Interviewer: The target is a DUF6455 domain-containing protein from Rhodobacterales, possibly just one domain of it, and the binder is a nanobody.

Target sequence: MDGSPDRLGDLSRHFWLARSVARVMGLNLSECIARGKLTEDQYARMITRCRAGGCAVMCEAWLATQTSRCDKAPSHCAIAEDLNRLAK

Starting design: QVQLVESGGGLVQAGGSLRLSCAASGSLYPIYGTGWYRQAPGKQRELVAVIFRRGVTLYADSVEGRSTISSDNAKNTVYLQLSSLKPEDTAVYYCNALVLLLGGKREFGRYWGQGTQVTVSS

In silico complex, binder last:
Amino acid sequence: MDGSPDRLGDLSRHFWLARSVARVMGLNLSECIARGKLTEDQYARMITRCRAGGCAVMCEAWLATQTSRCDKAPSHCAIAEDLNRLAK
Amino acid sequence: QVQLVESGGGLVQAGGSLRLSCAASGSLYPIYGTGWYRQAPGKQRELVAVIFRRGVTLYADSVEGRSTISSDNAKNTVYLQLSSLKPEDTAVYYCNALVLLLGGKREFGRYWGQGTQVTVSS
Repeated sequence: MDGSPDRLGDLSRHFWLARSVARVMGLNLSECIARGKLTEDQYARMITRCRAGGCAVMCEAWLATQTSRCDKAPSHCAIAEDLNRLAK
Repeated sequence: QVQLVESGGGLVQAGGSLRLSCAASGSLYPIYGTGWYRQAPGKQRELVAVIFRRGVTLYADSVEGRSTISSDNAKNTVYLQLSSLKPEDTAVYYCNALVLLLGGKREFGRYWGQGTQVTVSS
């Protein structure tokens, strides 16, 4: 995976990762935006941070093992603080 | 609900520029914004740029600094300006509603258009 300091992760992959972690936590990010819990600017910054986090492979492995809802984002997640705030 | 139609592709020499258009058919504008994708032969479709309804943008690294996504709300059209084109930019380019990226794994029956071919020669 290509998490070098000078290059961000794949845009589509990280939209998918952020959405998938959110879904495991019972969150729907599009609804968060629609209801004003998450601004477009906040979401774009979350995706950029996710792309910069260097954790994509670990995140994919973690997602593959989830069988039930999690109340908190995994510790490897570069956007954990944002997701945990939305889950409150 | 909203159908998006791509245009503006063509054959261009390396270093050139093209402006791609994504026009909404009907009266509805994409609810959350628009994404531009591309697919080269034998490769998976990749997301290259997004614009949210309020104008926030994100770009793939492969086109960062060489592309600008913008919208003209009066025309219900989103543009992708590509510059400093390279042979590796050769692909069919597609647009689609941003909700595709936000709403989970293809849970809504969404169609891809025919796309617009961009061919960059050396």

How does this design sit?

Designer: Every structure and outcome here is a computed prediction, with nothing measured in an assay. Numbering is sequential along each chain, with no antibody scheme.

The nanobody lies against a mostly helical surface. Its L47, V50, L58 and L101 gather around the target's F15, while its F52, R54 and V56 meet the target's E40. Its D61 forms a salt bridge with target R51, and its CDR3 reaches target R19, S30 and Y43.

Interviewer: The first trial makes G55->N and L58->F, both in CDR2. What happens?

Designer: It ranks far worse. Binder G55 only grazes target E40, but L58 nestles among target L11, F15, A44 and I47. A rigid ring may be too bulky there, though the variant cannot be placed reliably and either swap could be responsible.

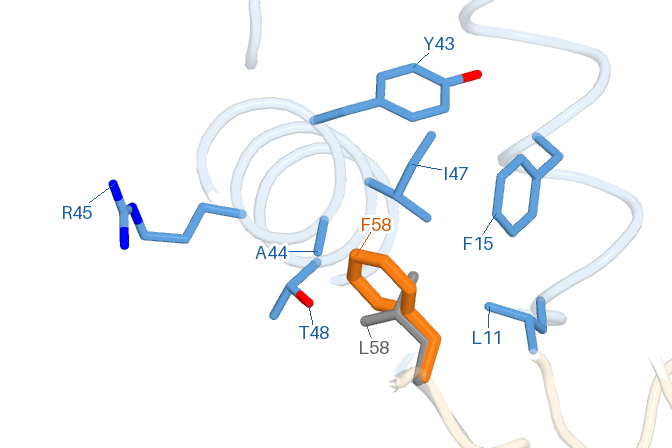
L58->F overlaid on the parent pose near target L11, F15, A44 and I47, with the old side chain gray, the new one orange and target residues blue. The close-ups each come from a single predicted structure, whose polar contacts are dashed; only those that persist from model to model count as bonds in the text.

Interviewer: What about F52->S with L58->A, also in CDR2?

Designer: Predicted affinity falls sharply, and no dependable pose emerges. Binder F52 normally rests against target E40 and Y43, and L58 covers the hydrophobic patch around target L11. Shrinking both probably removes too much buried surface.

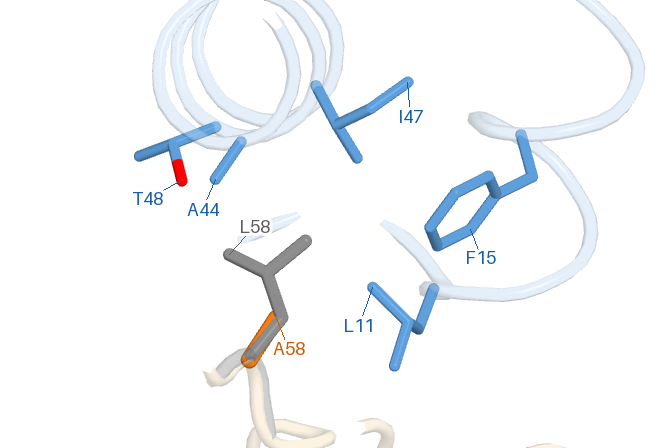
L58->A overlaid on the parent pose, with target L11, F15, A44 and I47.

Interviewer: And Y32->F in CDR1 together with L98->F in CDR3?

Designer: That variant is predicted to bind far more weakly. Binder Y32 skims target S30, A34 and E40, whereas F32 leans on target I33. F98 reaches target F15, where the leucine has no lasting partner, and L100 gains target S30. However, binder V50 and L101 lose F15, and L102 loses target Y43, so the new rings may disrupt better packing than they supply.

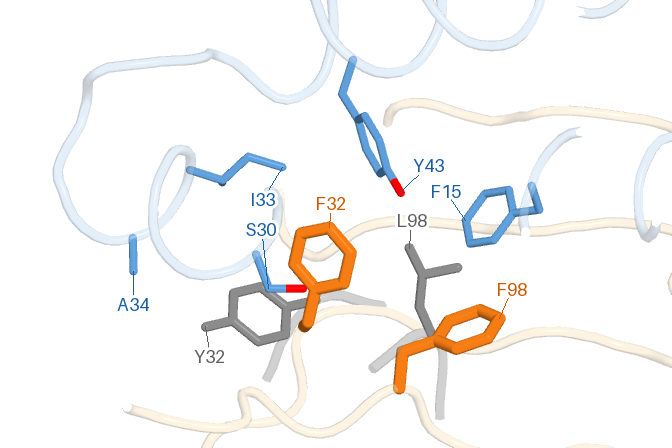
Y32->F and L98->F, with target F15, S30, I33, A34 and Y43.

Interviewer: How does F52->N do by itself?

Designer: It ranks far worse, with no trustworthy placement on the target. This isolates binder position 52. I infer that a small polar amide cannot replace the broad face that phenylalanine presents to target Y43 and E40.

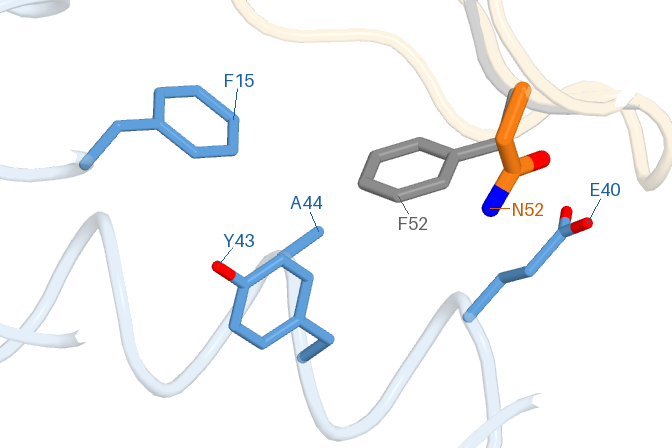
F52->N overlaid on the parent pose, with target F15, E40, Y43 and A44.

Interviewer: Suppose Y32->V in CDR1 is paired with G55->Y in CDR2.

Designer: Predicted affinity drops steeply. Both original residues touch the target only lightly, near its A34 and E40 respectively, and the variant's pose is uncertain. The contacts don't explain a loss this large.

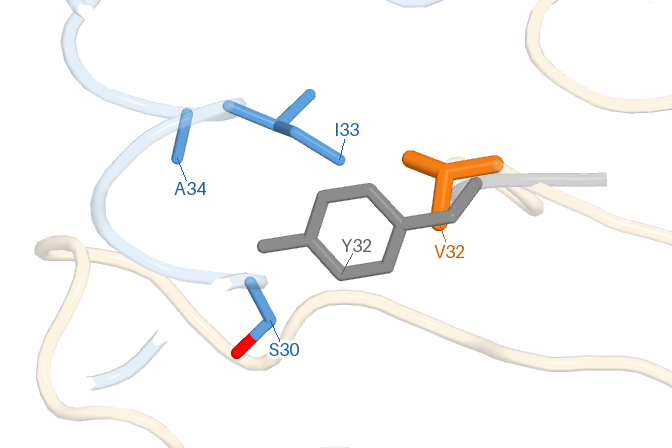
Y32->V overlaid on the parent pose, with target S30, I33 and A34.

Interviewer: What comes of F52->M with L102->N in CDR3?

Designer: The pair is predicted to bind far worse, and the complex has no reliable arrangement. Binder F52 and L102 both lie against target Y43, with L102 also meeting target S30. A flexible chain and a polar amide may cover that tyrosine poorly, but their effects can't be separated.

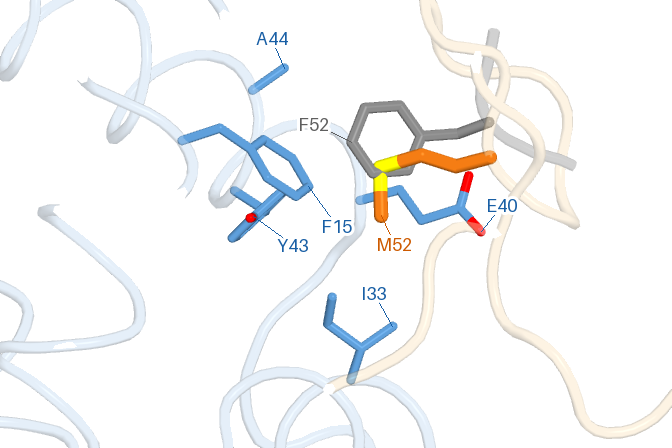
F52->M, with target F15, I33, E40, Y43 and A44.

Interviewer: And a charged residue, F52->E?

Designer: It ranks far worse, again without a credible pose. The swap removes the ring from target Y43 and would put a carboxylate beside target E40. Lost packing is the likely problem, perhaps compounded by repulsion.

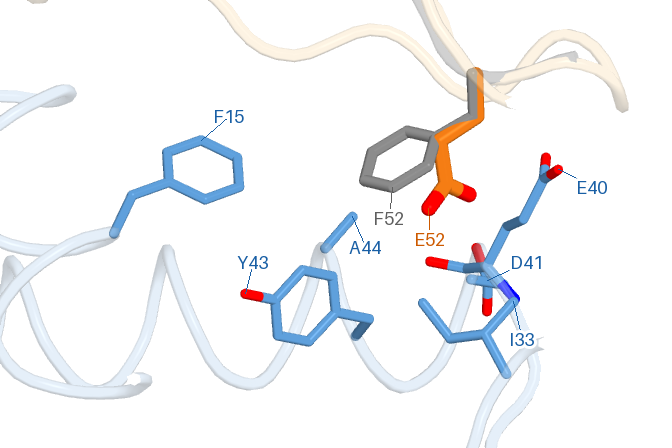
F52->E overlaid on the parent pose, with target E40, D41, Y43 and A44.

Interviewer: This trial combines R53->S in CDR2 and G103->A in CDR3. Where does it land?

Designer: It ranks worse. Binder R53 only brushes target E40, while S53 hydrogen-bonds to it through both backbone and side chain. Binder G103 brushes target R19, while A103 makes a backbone hydrogen bond to target R23. Those look like gains, so the contacts don't account for the result. The starting design remains the parent sequence.

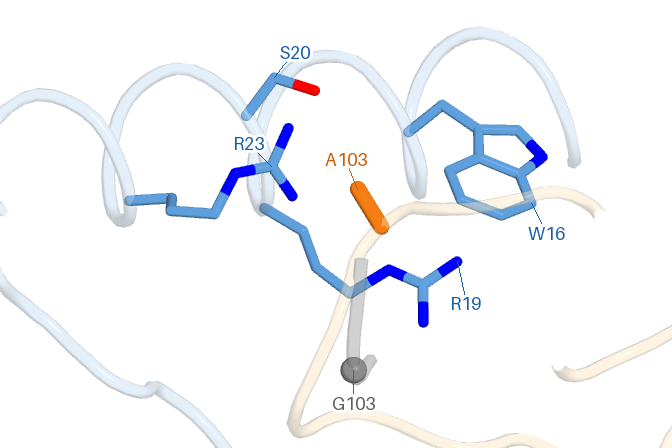
G103->A with the parent overlaid on the new pose, showing target W16, R19, S20 and R23.

Interviewer: What about Y32->S with G55->T?

Designer: The design is predicted to bind much more weakly, in a different pose. The light contacts of binder Y32 and G55 around target A34 and E40 vanish, and neither replacement finds a stable partner. The tyrosine may help seat the nanobody, but it doesn't change alone here.

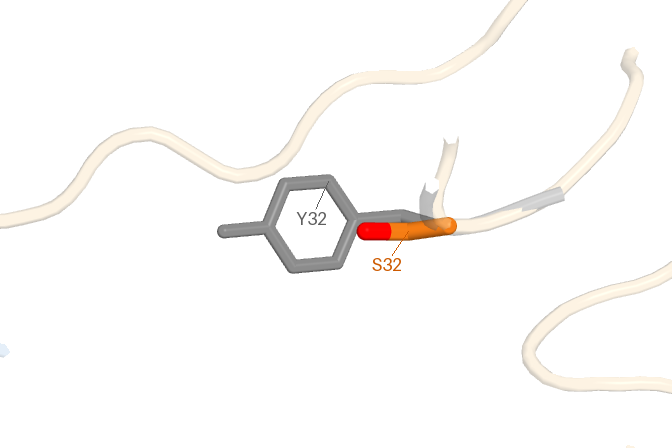
Y32->S with the parent overlaid on the new pose, with no target residue close enough to draw.

Interviewer: How does R54->N in CDR2 fare?

Designer: Predicted affinity falls a long way, and no convincing pose remains. Binder R54 lies along target E40 and hydrogen-bonds to it through the backbone. Asparagine has the same backbone atoms, so I suspect arginine's length or positive charge matters beside this acidic stretch.

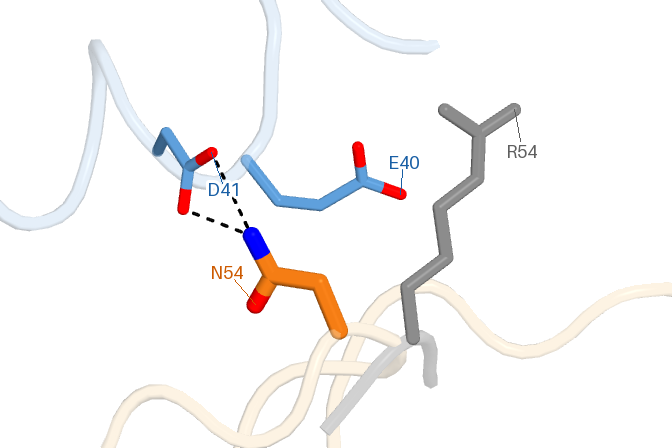
R54->N, with target E40 and D41.

Interviewer: What does L98->D in CDR3 do?

Designer: It ranks better and becomes the parent sequence. The leucine has no lasting contact, but aspartate sits against target S30 and hydrogen-bonds to it. A carboxylate is a good acceptor for a serine hydroxyl, which plausibly explains the gain.

The pose also shifts. Binder Y32 settles on target A34, L47 gains a backbone hydrogen bond to target S12, and R106 comes near the similarly charged target R35. Meanwhile binder L58, Y59 and D61 give up contacts with target F15, R51 and R7, respectively.

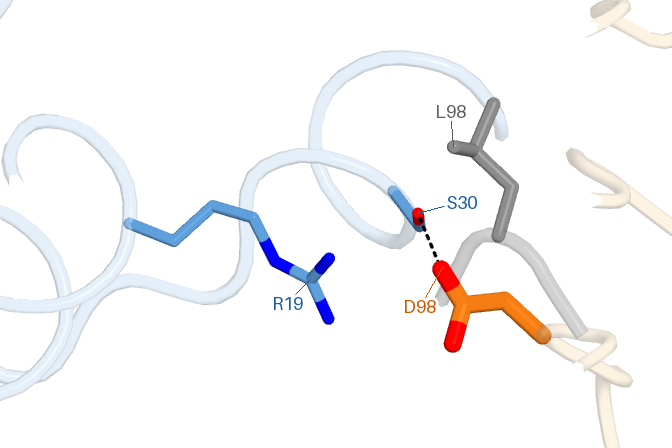
L98->D with the parent overlaid on the new pose, showing target R19 and S30.

Interviewer: On that parent come G33->Y in CDR1 and R110->E in CDR3. What is the result?

Designer: Predicted affinity rises, and both swaps are carried forward. Where glycine offers no contact, binder Y33 lays its ring against target F15 and hydrogen-bonds to target R19. Replacing binder R110 removes a positive charge near that same arginine, although E110 finds no stable partner. Binder Y32 also gains target S30, and the G55 backbone bonds to target E40. Either swap could be helping.

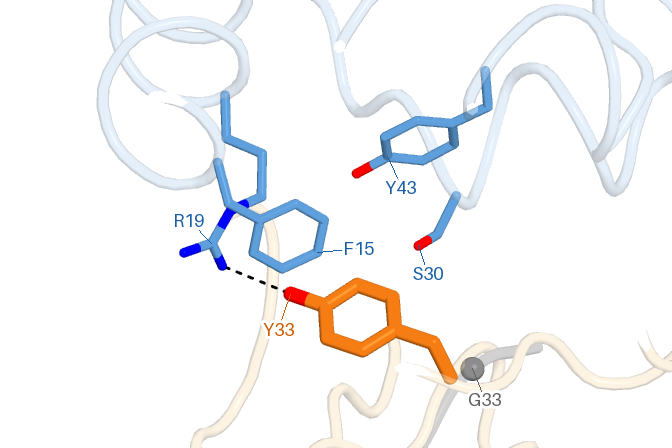
G33->Y, with target F15, R19, S30 and Y43.

Interviewer: Then what happens with Y33->D?

Designer: It is predicted to bind worse. Binder D33 hydrogen-bonds to target S30, and D98 gains a salt bridge with target R19. But the tyrosine's contacts with target F15 and R19 are gone, and binder V56 leaves target D41. This suggests that a ring with a polar tip suits the spot better than a short acid.

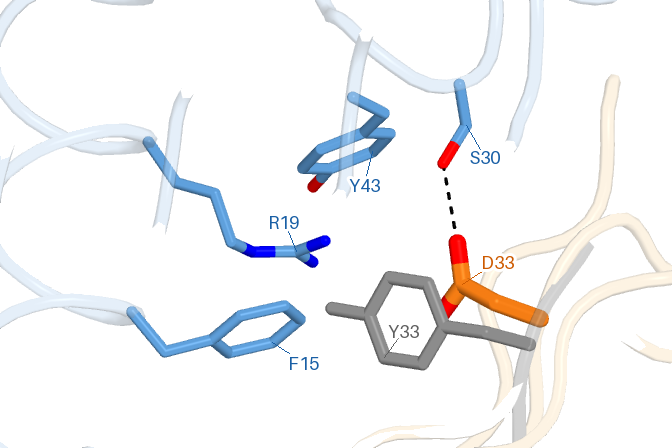
Y33->D, with target F15, R19, S30 and Y43.

Interviewer: How about P30->R in CDR1 with R53->S in CDR2?

Designer: This design is predicted to bind more tightly and takes over as the parent sequence. Binder position 30 has no persistent contact either way. By now R53 has a backbone hydrogen bond to target E40; serine keeps it and adds one from its hydroxyl, while binder G55 loses its own. The hydroxyl may help, but R53->S also appears in the pair with G103->A that ranks worse, so it can't take sole credit.

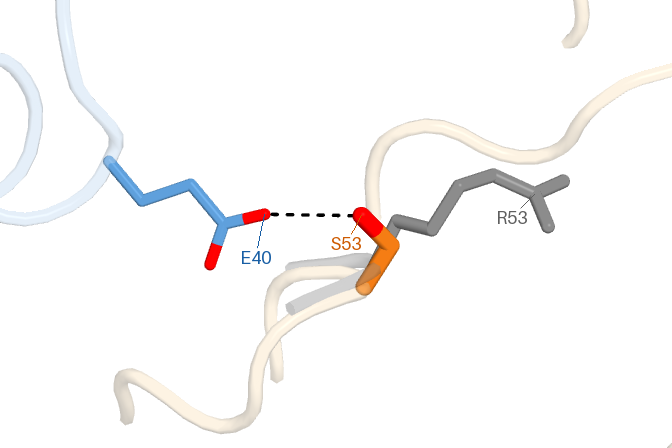
R53->S, with target E40.

Interviewer: What if D98->L restores the original residue?

Designer: It ranks far worse. Leucine still touches target S30 but cannot hydrogen-bond to it with its side chain. Binder F108 gains target A34, yet Y32 loses target S30, Y33 loses its bond to target R19, and V50 loses target F15. The aspartate seems to hold the neighbouring contacts in register.

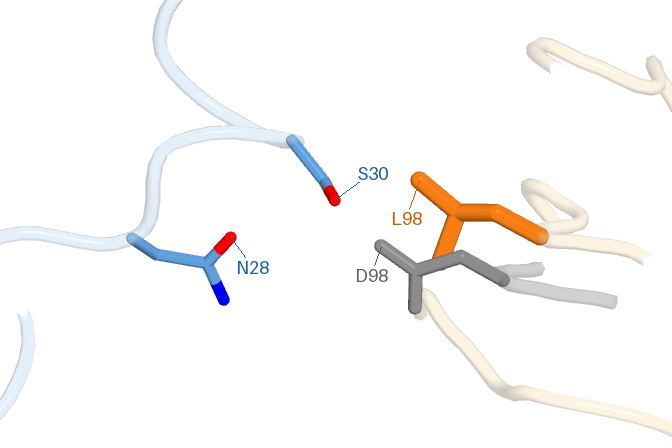
D98->L, with target N28 and S30.

Interviewer: And E110->N in CDR3?

Designer: The ranking is about the same, so the parent sequence stays. Binder E110 makes only glancing contact with target R19, and asparagine makes none that lasts. A negative charge appears unnecessary here; any benefit of R110->E may come from removing the arginine.

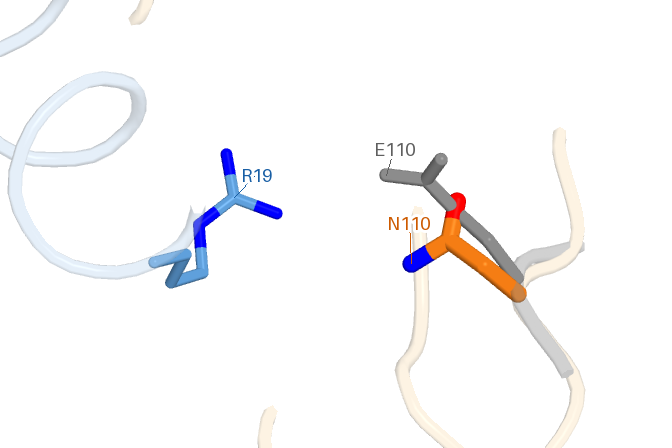
E110->N, with target R19.

Interviewer: What does F52->K give?

Designer: Predicted affinity falls drastically, and the binder can't be positioned with confidence. Lysine could in principle pair with target E40, but that apparently doesn't make up for the ring's packing against E40 and Y43. Neither charge substitutes for phenylalanine.

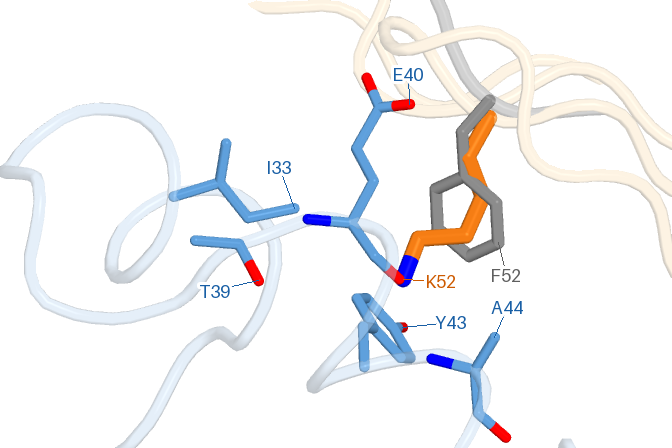
F52->K overlaid on the parent pose, with target I33, E40, Y43 and A44.

Interviewer: And F52->L together with Y59->S, both in CDR2?

Designer: That is predicted to bind far more weakly. Binder L52 still meets target E40 and Y43, and S59 skims target L11 and R51 as the tyrosine does. Elsewhere, binder V56 loses target D41, and E46 moves away from the acidic target D10. Such modest changes hardly explain the drop. Leucine may fit less closely than a flat ring, but Y59->S could contribute too.

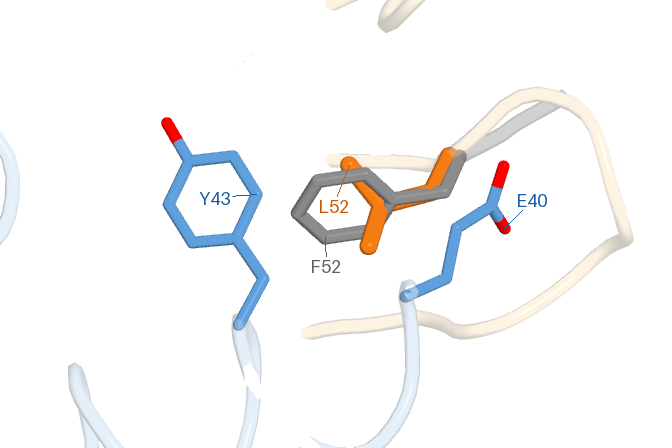
F52->L, with target E40 and Y43.

Interviewer: How does G55->D in CDR2 compare?

Designer: It ranks about level and isn't kept. The glycine grazes target E40, while aspartate has no consistent contact. Binder F52 gains target F15 and A44, but V50 loses F15 and S53 loses its hydrogen bonds to E40, so the changes may cancel. Glycine doesn't seem essential in this parent.

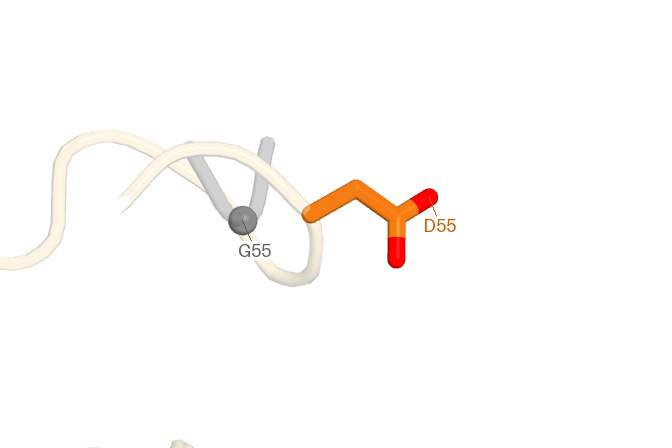
G55->D with the parent overlaid on the new pose, with no target residue close enough to draw.

Interviewer: Which design is best overall?

Designer: The one carrying P30->R, G33->Y, R53->S, L98->D and R110->E. It ranks far better than the start, and its interface is predicted with confidence.

Final design: QVQLVESGGGLVQAGGSLRLSCAASGSLYRIYYTGWYRQAPGKQRELVAVIFSRGVTLYADSVEGRSTISSDNAKNTVYLQLSSLKPEDTAVYYCNADVLLLGGKREFGEYWGQGTQVTVSS

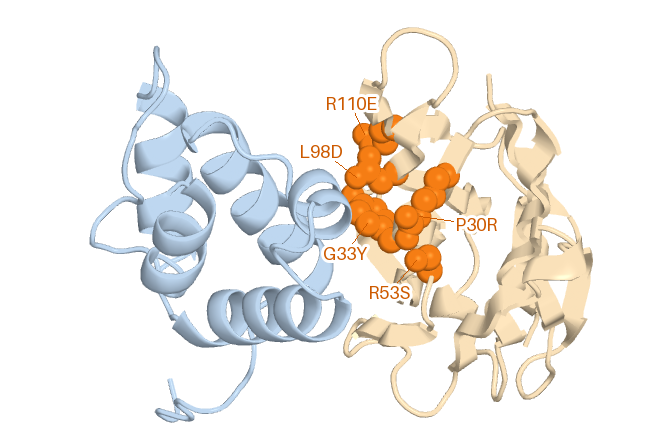
The whole final complex, with the target pale blue, the binder pale orange and side chains that differ from the start as orange spheres.

Interviewer: So what does this target want from a binder?

Designer: The predictions favor hydrophobic cover for the target's L11, F15, A44 and I47, supplied by binder L47, V50 and L58. They favor phenylalanine at binder position 52, against target E40 and Y43, with R54 and V56 alongside and hydrogen bonds from S53 to E40. They also favor tyrosine at binder position 33, spanning target F15 and R19, and aspartate at 98, bonding to target S30. Binder Y32 against target S30, I33 and A34, F108 against target S30 and E31, and the salt bridge from D61 to target R51 round out the interface.

They argue against a polar or charged residue at binder position 52, asparagine at 54, aspartate at 33 and leucine at 98. Swaps at 32 and 58 also rank poorly, though only ever in pairs. Positions 55 and 110 allow some freedom, but a new hydrogen bond is no guarantee of better predicted binding, especially if it costs aromatic packing.